# Design review: an antibody Fv against a ribbon-helix-helix protein

The starting design is an antibody Fv modelled across a strand and a neighbouring helix of its target, a ribbon-helix-helix domain-containing protein.

Target: MPGLRKRSVNLAGHATSVALEPEFWVVLETMAKERRISLAALIAELDTKRGESLLASFCRLSALAFVQQKAGGSKKRKPEGV

Starting design: VH: QVQLQESGPGLVKPSETLSLTCTVSGFSVSDFESHWVRQAPGKGLEWLGVILESGSTAYNTPFTSRLTISVDTSKNQFSLKLSSVTAADTAVYYCARAVDDALDHWGQGTLVTVSS VL: EIVLTQSPDFQSVTPKEKVTITCRASQSVLNLLHWYQQKPDQSPKLLIKHAKTLASGIPSRFSGSGSGTDFTLTINSLEAEDAATYYCQQGYDFPTTFGQGTKLEIK

Predicted starting complex, target first:
């Protein structure tokens, strides 16, 4: 059965685990590559931006927003839901 | 037990290709980032490049035209090729793995001398 | 690319003293700053990851602090075996970079 893929990360000095479906990891890796940063750096940035949202949920929504922005064409409008 | 070991020729002639292999045990190369770092005699550490779990690579700017990093999952190895070497490429070469961007295990290093 | 500048380049220290080594990044790396120890003729060894987290098997006399651009490695009571060169490394962007190193010698 398809499941979550875990990645251990160190956030604010604490080891934690982020579990996402593999499809989201592929998108997050693409996001990091476009910016020439590490995946760890991207997750750390998302952690600083998530506010009270759960990190895994914020990562999924950020990946979704990225894919929607790529599909939406040339206009620069704020994606809904993020 | 996590281990990495560099292997390859210790002497390479100028203009030729430096070729090294890192053999790993205690983990799969497909599950971690695989890095190459070098250190010229008496100098600091210089990052060369990485091959990610996905197979994507990133190379340090001076090496983008000369460096290739590859992986052989079936042998649990990753490799470095550096073309068109000069005496400036004489260094100890280390392979290392990263967990969450930190280089937590290093090979013992191998000295490669570029000399006629 | 992110430049890391360590201070001092060299320090001669007495056993049991407190030693402080700094690393300054040219732009923020959040907490993605790591410290390595390299003894003569040995491979580098991870000491501190993510600014503050002690790596496995590292004595508690080592500690790290800082975030953003300013980071510190502290050895609270220097031991003779701590004579080595220390490097910081940022894991934020590619290319990842190292500081120039800080050599500690025992008086």
């Amino acid at each position: 059965m398809p499941g979550l893929r875990k990645r251990s990360v160190n956030l604010a000095g604490h080891a934690t685990s982020v579990a996402l479906e593999p499809e989201f990891w592929v998108v997050l890796e693409t996001m990091a590559k476009e910016r020439r940063i590490s995946l760890a750096a991207l997750i750390a940035e998302l952690d600083t931006k998530r506010g009270e949202s759960l990190l895994a949920s914020f990562c999924r929504l950020s990946a979704l927003a990225f894919v929607q922005q790529k599909a939406g064409g040339s206009k620069k409008r704020k994606p809904e839901g993020v | 037990q996590v281990q990495l070991q560099e292997s390859g020729p210790g002497l390479v002639k100028p203009s030729e290709t430096l070729s090294l292999t890192c053999t790993v045990s205690g983990f799969s190369v497909s599950d971690f980032e695989s890095h190459w770092v070098r250190q010229a005699p008496g100098k600091g550490l210089e990052w060369l490049g990485v091959i990610l779990e996905s197979g994507s690579t990133a190379y340090n700017t001076p090496f983008t035209s000369r460096l290739t990093i590859s992986v052989d999952t079936s042998k649990n190895q990753f490799s470095l090729k550096l073309s068109s070497v000069t005496a400036a490429d004489t260094a100890v070469y280390y392979c290392a793995r990263a967990v969450d961007d930190a280089l937590d295990h290093w090979g013992q290093g191998t000295l490669v001398t570029v000399s006629s | 690319e992110i430049v890391l500048t360590q201070s001092p380049d060299f320090q001669s220290v007495t056993p049991k003293e407190k030693v402080t080594i700094t690393c300054r990044a040219s732009q923020s790396v959040l907490n993605l700053l790591h410290w390595y120890q390299q003894k003569p003729d040995q491979s580098p060894k991870l000491l501190i990851k993510h600014a503050k987290t002690l790596a496995s098997g590292i004595p508690s006399r080592f500690s790290g602090s800082g975030s953003g651009t300013d980071f510190t490695l502290t050895i609270n009571s220097l031991e003779a075996e701590d004579a080595a060169t220390y490097y910081c490394q940022q894991g934020y962007d590619f290319p990842t970079t190292f500081g120039q190193g800080t050599k500690l010698e025992i008086k």

Light-chain CDR3 hydrogen-bonds through its backbone to target Arg36 and Ser38, while light-chain Leu30, Leu32 and Tyr92 cover the target helix from Ala40 to Glu45. Heavy-chain Glu53 and Asp100 and light-chain His50 and Thr53 meet the target strand from Arg7 to Asn10.

All structures and shifts in binding here come from prediction, not experiment. Numbering is sequential along each chain.

## Light-chain N31D, L32I and Y92R

Light-chain Asn31 grazes target Asn10 to Gly13, Leu32 covers target Ala40 and Ala41, and Tyr92 lies against target Ile37, Ala41 and Glu45. With all three changed, the variant is expected to be a weaker binder than the start. Isoleucine keeps the alanine contacts, but arginine retains only backbone bonds to target Ser38. Losing the tyrosine's packing and its hydrogen bond to target Glu45 probably contributes.

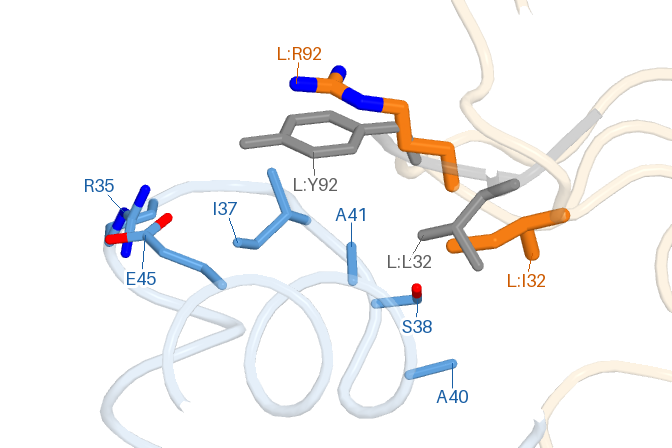
Light-chain Y92R and L32I, with old side chains gray, new ones orange, and target residues including Ile37, Ala40, Ala41 and Glu45 blue. Each close-up shows one of several predicted models, with close polar atoms joined by dashes; the description keeps to bonds found in a majority of the models.

## Heavy-chain F32Y and A102K, light-chain G91A

Heavy-chain Phe32 and Ala102 have no lasting target contact, and the backbone of light-chain Gly91 bonds to target Ser38. Enlarging all three is expected to give a much weaker binder. The complex cannot be placed reliably, and the old contacts do not explain why.

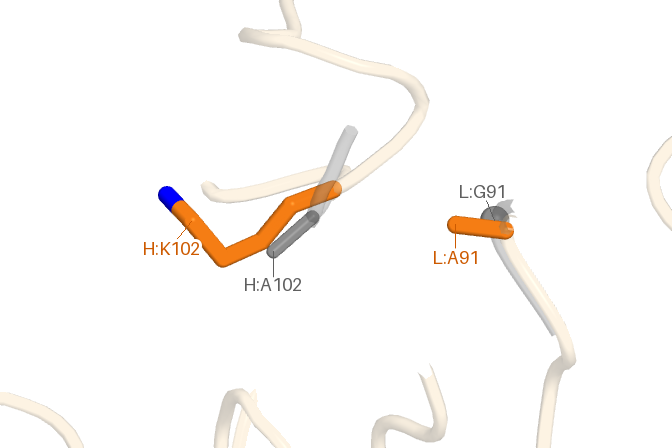
Light-chain G91A and heavy-chain A102K overlaid on the earlier pose, with no target residue close enough to draw.

## Light-chain L32K and F94D

Charged residues replace light-chain Leu32, over target Ala40 and Ala41, and light-chain Phe94, against target Ile37 and Ser38. A much weaker binder is expected, with no dependable binding arrangement. Burying charges against this largely nonpolar surface is probably costly.

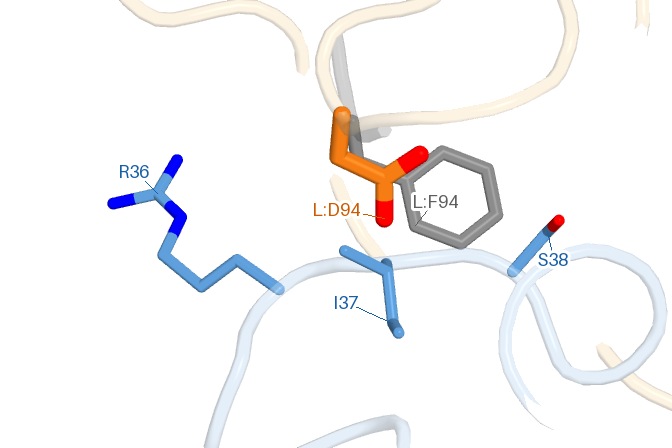
Light-chain F94D overlaid on the earlier pose beside target Arg36, Ile37 and Ser38.

## Heavy-chain E53Y, light-chain F94Y

Tyrosines replace heavy-chain Glu53, salt-bridged to target Arg7, and light-chain Phe94, against target Ile37 and Ser38. The variant is expected to bind about as well as the start, which remains the best design so far. Heavy-chain Tyr53 trades the bridge for contact with target Arg5, while light-chain Tyr94 preserves the old ring's contacts, suggesting room for a hydroxyl.

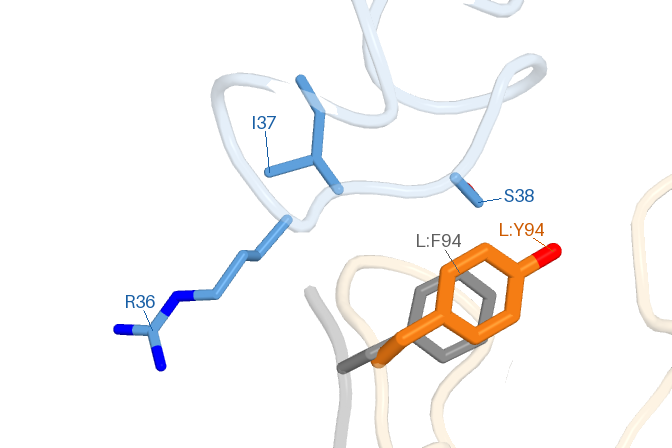
Light-chain F94Y beside target Arg36, Ile37 and Ser38.

## Heavy-chain D101W, light-chain L30N and Y92S

All three original residues touch the target helix: heavy-chain Asp101 at Ala40, light-chain Leu30 at Ala44 and Glu45, and light-chain Tyr92 at Ala41 and Glu45. This variant is expected to be a much weaker binder. Its placement is uncertain, but the polar replacements may uncover the helix, and tryptophan may crowd it.

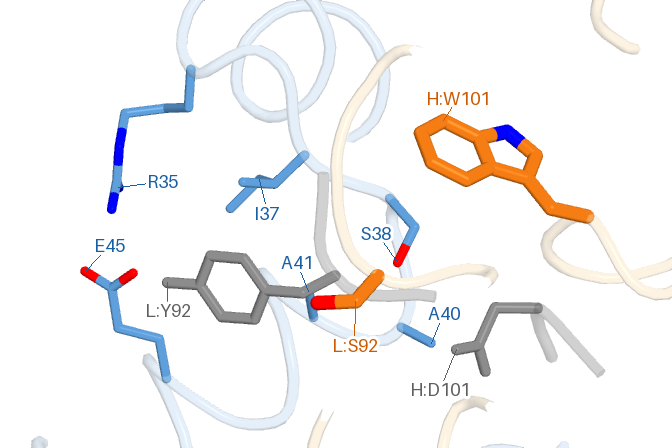
Light-chain Y92S and heavy-chain D101W near target Ile37, Ala40, Ala41 and Glu45.

## Heavy-chain D100Y, light-chain N31I and T53W

These changes surround target Asn10: heavy-chain Asp100 bonds to its backbone and touches target Val9, light-chain Thr53 also bonds to it, and light-chain Asn31 brushes it. The result is expected to be a far weaker binder. No clear complex emerges, perhaps because bulkier, greasier side chains suit this polar site poorly.

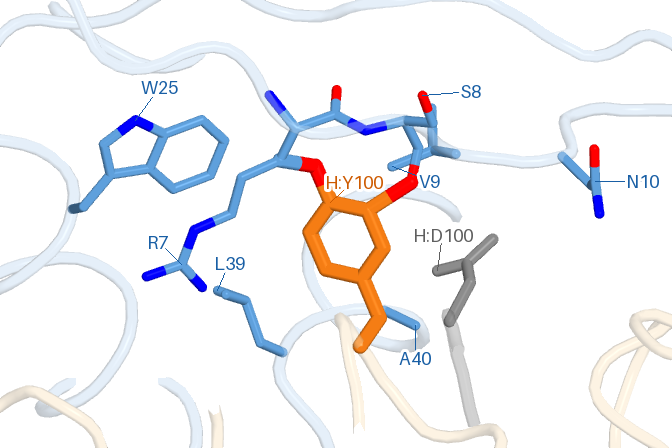
Heavy-chain D100Y near target Arg7, Val9, Asn10 and Ala40.

## Light-chain T53S, G91Q, Y92H and F94Y

In the light chain, Thr53 bonds to target Asn10 and Gly91 to target Ser38, while Tyr92 and Phe94 both touch target Ile37. Changing the four together is expected to make a stronger binder, and this becomes the best design so far.

The backbone bonds to target Arg36 and Ser38 survive. Light-chain Ser53 only skims target Asn10, but light-chain Asn31 gains a hydrogen bond there. Light-chain His92 keeps target Ala41 while losing Ile37 and Glu45. The loops may sit better, though no single change can be credited.

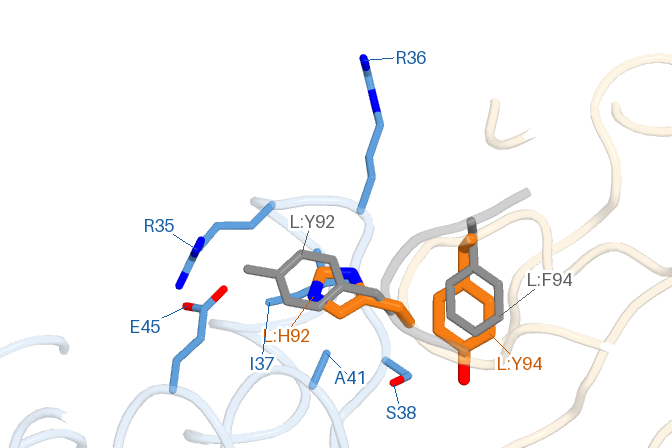
Light-chain Y92H and F94Y with target Arg36, Ile37, Ser38, Ala41 and Glu45.

## Heavy-chain E53D, light-chain H92Y

Heavy-chain Glu53 now rests against target Arg5 and pairs with both it and Arg7; light-chain His92 touches target Ala41. Shortening the acid and restoring tyrosine is expected to yield a weaker binder. Both salt bridges persist and tyrosine bonds to target Glu45, so the contacts explain little, although the acid's lost packing against target Arg5 may matter.

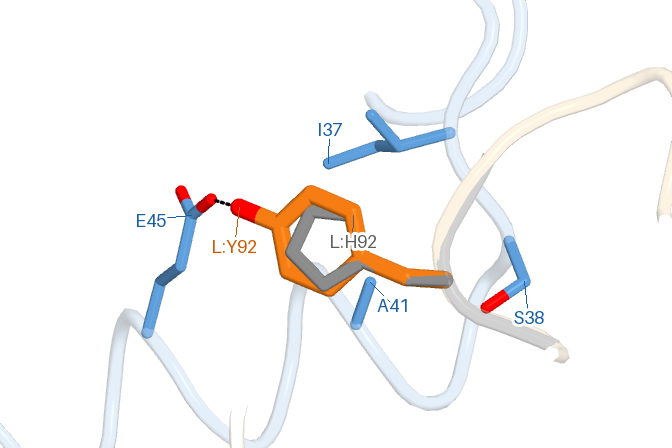
Light-chain H92Y with target Ile37, Ser38, Ala41 and Glu45.

## Light-chain Q91E and D93Q

Light-chain Gln91 bonds through its backbone to target Ser38, and light-chain Asp93 lightly touches target Arg36 and Ile37. The variant is expected to be a much weaker binder and has no reliable placement. Moving the negative charge to position 91 may bury it without a partner.

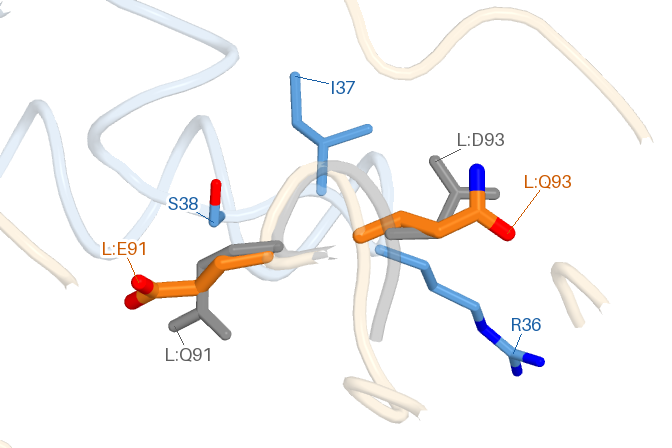
Light-chain D93Q and Q91E near target Arg36, Ile37 and Ser38.

## Heavy-chain S54D and S56W, light-chain H92Y

Heavy-chain Ser54 and Ser56 hydrogen-bond to target Glu29 and Lys33 respectively, and light-chain His92 touches target Ala41. A stronger binder is expected, and all three changes are carried forward.

Heavy-chain Asp54 forms a salt bridge with target Lys33, and heavy-chain Trp56 lies against the same lysine. Engaging both its charge and its hydrocarbon stem plausibly outweighs repulsion from nearby target Glu29. Light-chain Tyr92 also recovers target Ile37 and Glu45.

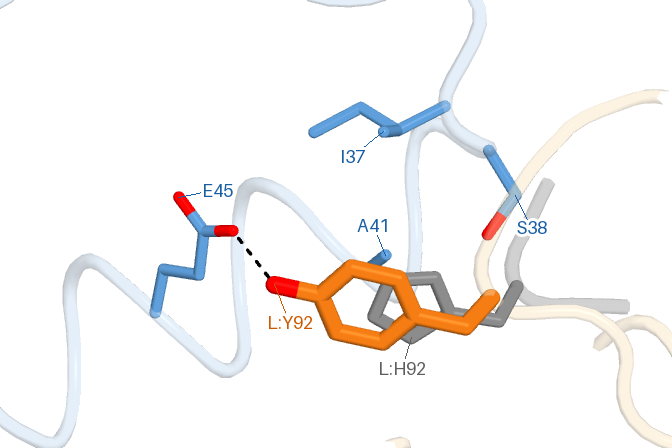
Light-chain H92Y beside target Ile37, Ser38, Ala41 and Glu45.

## Heavy-chain D54S and W56S, light-chain S53T and Y92H

This variant replaces the heavy-chain pair on target Lys33, light-chain Ser53, now bonded to target Asn10, and light-chain Tyr92 on the target helix. It is expected to be a weaker binder than the best design so far. The Fv shifts and the serines regain their hydrogen bonds, but contacts with target Ile37, Ala44 and Glu45 thin out. Those bonds seem a poor exchange for the packing and the lysine salt bridge.

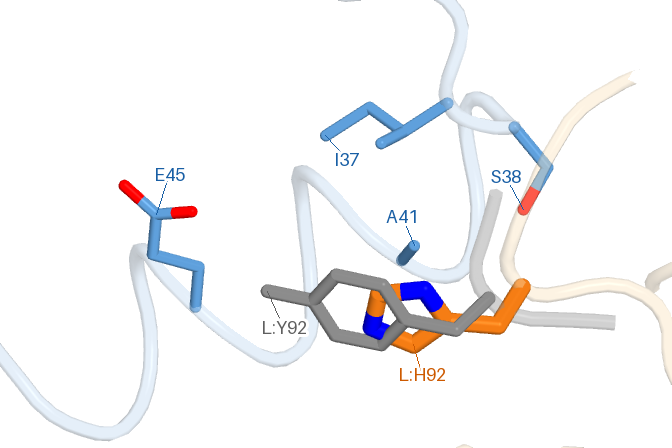
Light-chain Y92H with target Ile37, Ser38, Ala41 and Glu45.

## Heavy-chain F32H and W56S, light-chain Q91A

Heavy-chain Phe32 makes no persistent target contact, heavy-chain Trp56 covers target Lys33, and the light-chain Gln91 backbone bonds to target Ser38. Their replacement is expected to produce a far weaker binder. The geometry is unresolved; losing the tryptophan or disturbing heavy-chain CDR1 could be responsible.

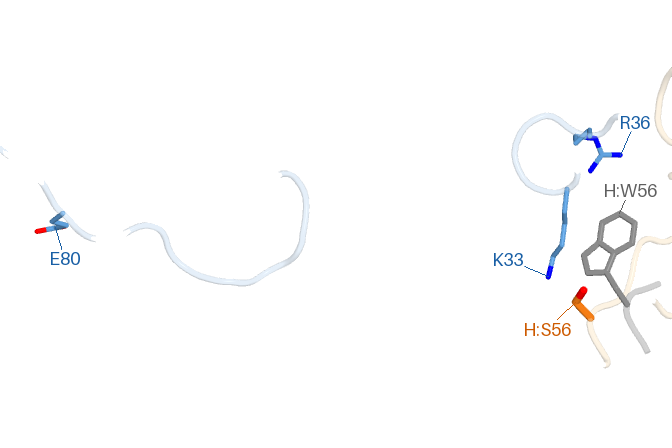
Heavy-chain W56S near target Lys33, Arg36 and Glu80.

## Heavy-chain A102K, light-chain Q91A

Heavy-chain Ala102 has no regular target partner, and light-chain Gln91 meets target Ser38 through its backbone. This variant is expected to be a stronger binder and becomes the best design so far.

Neither new side chain adds a contact. However, heavy-chain Asp100 gains a salt bridge to target Arg7 and contact with target Ala40, and light-chain Tyr92 adds a backbone bond to target Ser38, while light-chain Ser53 loses its bond to target Asn10. The benefit therefore looks indirect. Both earlier variants with light-chain Ala91 also changed heavy-chain Phe32, which casts suspicion on that position without isolating it.

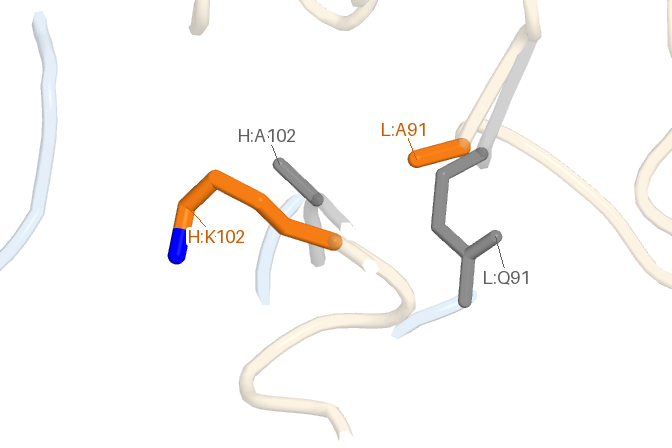
Light-chain Q91A and heavy-chain A102K, with no target residue near enough to show.

## Heavy-chain D54N and D100R, light-chain L30F

Heavy-chain Asp54 and Asp100 pair with target Lys33 and Arg7, and light-chain Leu30 covers target Ala44 and Glu45. The expectation is a much weaker binder, with no trustworthy model of the complex. Removing both acids and setting an arginine near target Arg7 probably spoils the charge match.

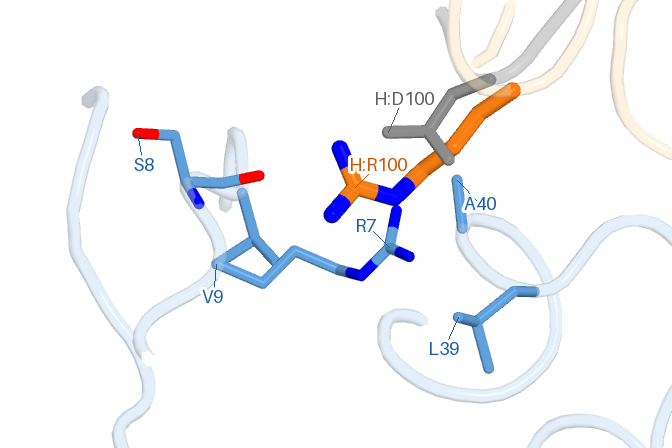
Heavy-chain D100R overlaid on the earlier pose near target Arg7, Ser8, Val9 and Ala40.

## Heavy-chain Y59G, light-chain Y92H

Heavy-chain Tyr59 grazes target Arg36, while light-chain Tyr92 spans target Ile37, Ala41 and Glu45. The variant is expected to be a comparable binder and is not kept. Glycine makes no lasting contact, and histidine retains target Ala41 and a backbone bond to target Ser38. Histidine thus seems adequate here despite its shorter reach.

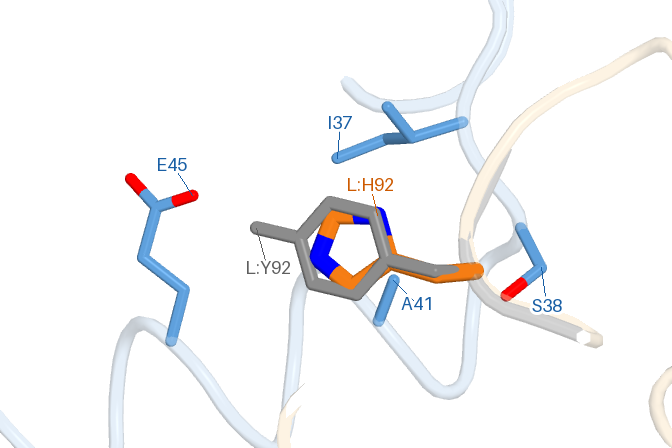
Light-chain Y92H beside target Ile37, Ser38, Ala41 and Glu45.

## Heavy-chain W56S, light-chain Y92H and Y94F

Three rings change: heavy-chain Trp56 on target Lys33, light-chain Tyr92 on the target helix, and light-chain Tyr94 along target Arg36 to Ser38. A far weaker binder is expected, and the Fv finds no settled position. Since histidine is tolerated in other variants, the other two changes, or the combination, are likelier causes.

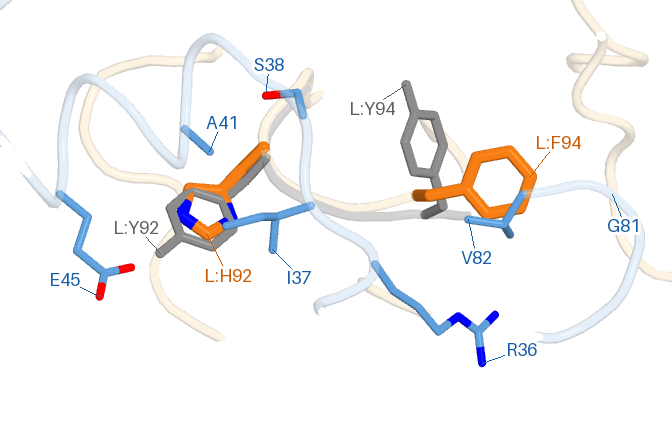
Light-chain Y92H and Y94F near target Arg36, Ile37, Ser38, Ala41 and Glu45.

## Heavy-chain D100N, light-chain Y94F

Heavy-chain Asp100 pairs with target Arg7 and touches target Ala40, and light-chain Tyr94 lines target Arg36 to Ser38. These changes are expected to make a much weaker binder. Phenylalanine keeps the tyrosine's contacts, but asparagine merely brushes target Arg7 and Ser8, and light-chain Tyr92 loses a bond to target Ser38. The missing salt bridge is the likelier cause, though the hydroxyl may also count.

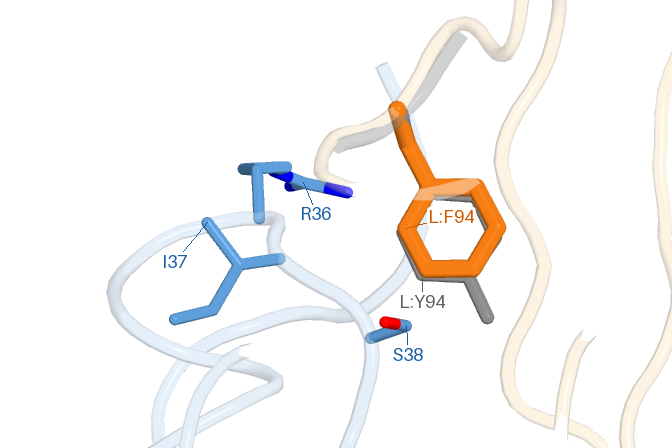
Light-chain Y94F with target Arg36, Ile37 and Ser38.

## Light-chain L32N and H50A

Light-chain Leu32 covers target Ala40 and Ala41, and light-chain His50 rests against target Asn10. The variant is expected to be a much weaker binder. Its position is uncertain, but it plausibly loses packing on helix and strand at once.

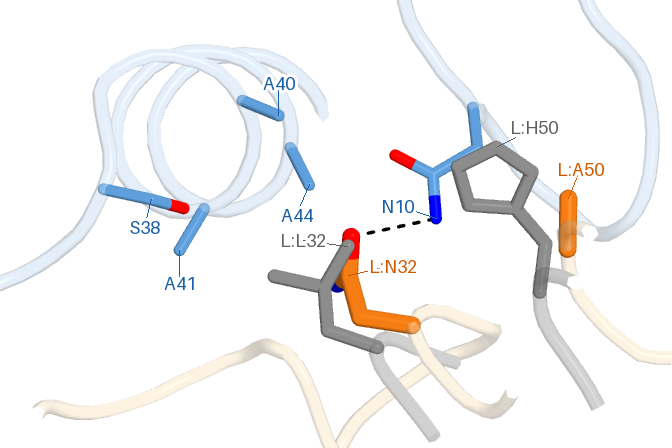
Light-chain L32N and H50A near target Asn10, Ala40, Ala41 and Ala44.

## The final design and what the target favors

The best design overall is the variant that adds heavy-chain A102K and light-chain Q91A. Relative to the start, it carries heavy-chain S54D, S56W and A102K and light-chain T53S, G91A and F94Y, and it is expected to be a much stronger binder.

Final design: VH: QVQLQESGPGLVKPSETLSLTCTVSGFSVSDFESHWVRQAPGKGLEWLGVILEDGWTAYNTPFTSRLTISVDTSKNQFSLKLSSVTAADTAVYYCARAVDDKLDHWGQGTLVTVSS VL: EIVLTQSPDFQSVTPKEKVTITCRASQSVLNLLHWYQQKPDQSPKLLIKHAKSLASGIPSRFSGSGSGTDFTLTINSLEAEDAATYYCQQAYDYPTTFGQGTKLEIK

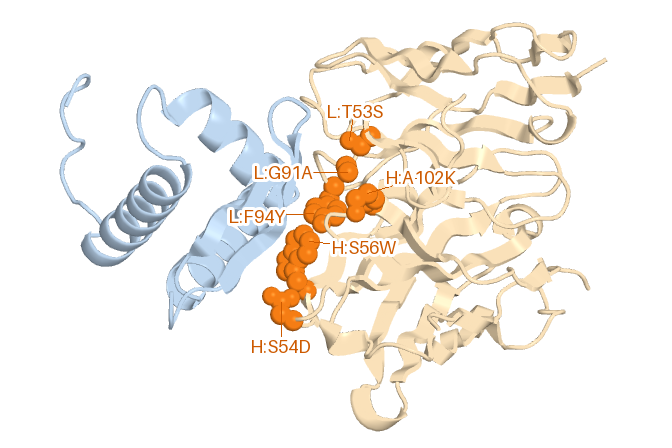
The final complex, with the target pale blue, the binder pale orange and side chains that differ from the start as orange spheres.

Every variant combines changes, so preferences at single positions are inferences. The predictions favor a light-chain CDR3 whose backbone bonds to target Arg36 and Ser38, with alanine at 91 (alongside heavy-chain Lys102), tyrosine or histidine at 92, and an aromatic ring, preferably tyrosine, at 94. Light-chain Leu30 and Leu32 suit the target helix's alanine-rich face, while polar light-chain Asn31 and His50 suit target Asn10.

On the heavy chain, the predictions favor acids facing the target's basic residues: Asp100 for target Arg7, and Asp54, supported by Trp56, for target Lys33. They disfavor variants that remove these acids, put charged or small polar residues over the nonpolar patch, crowd target Asn10, place an acid at light-chain 91, or alter heavy-chain Phe32, even though it has no lasting contact with the target.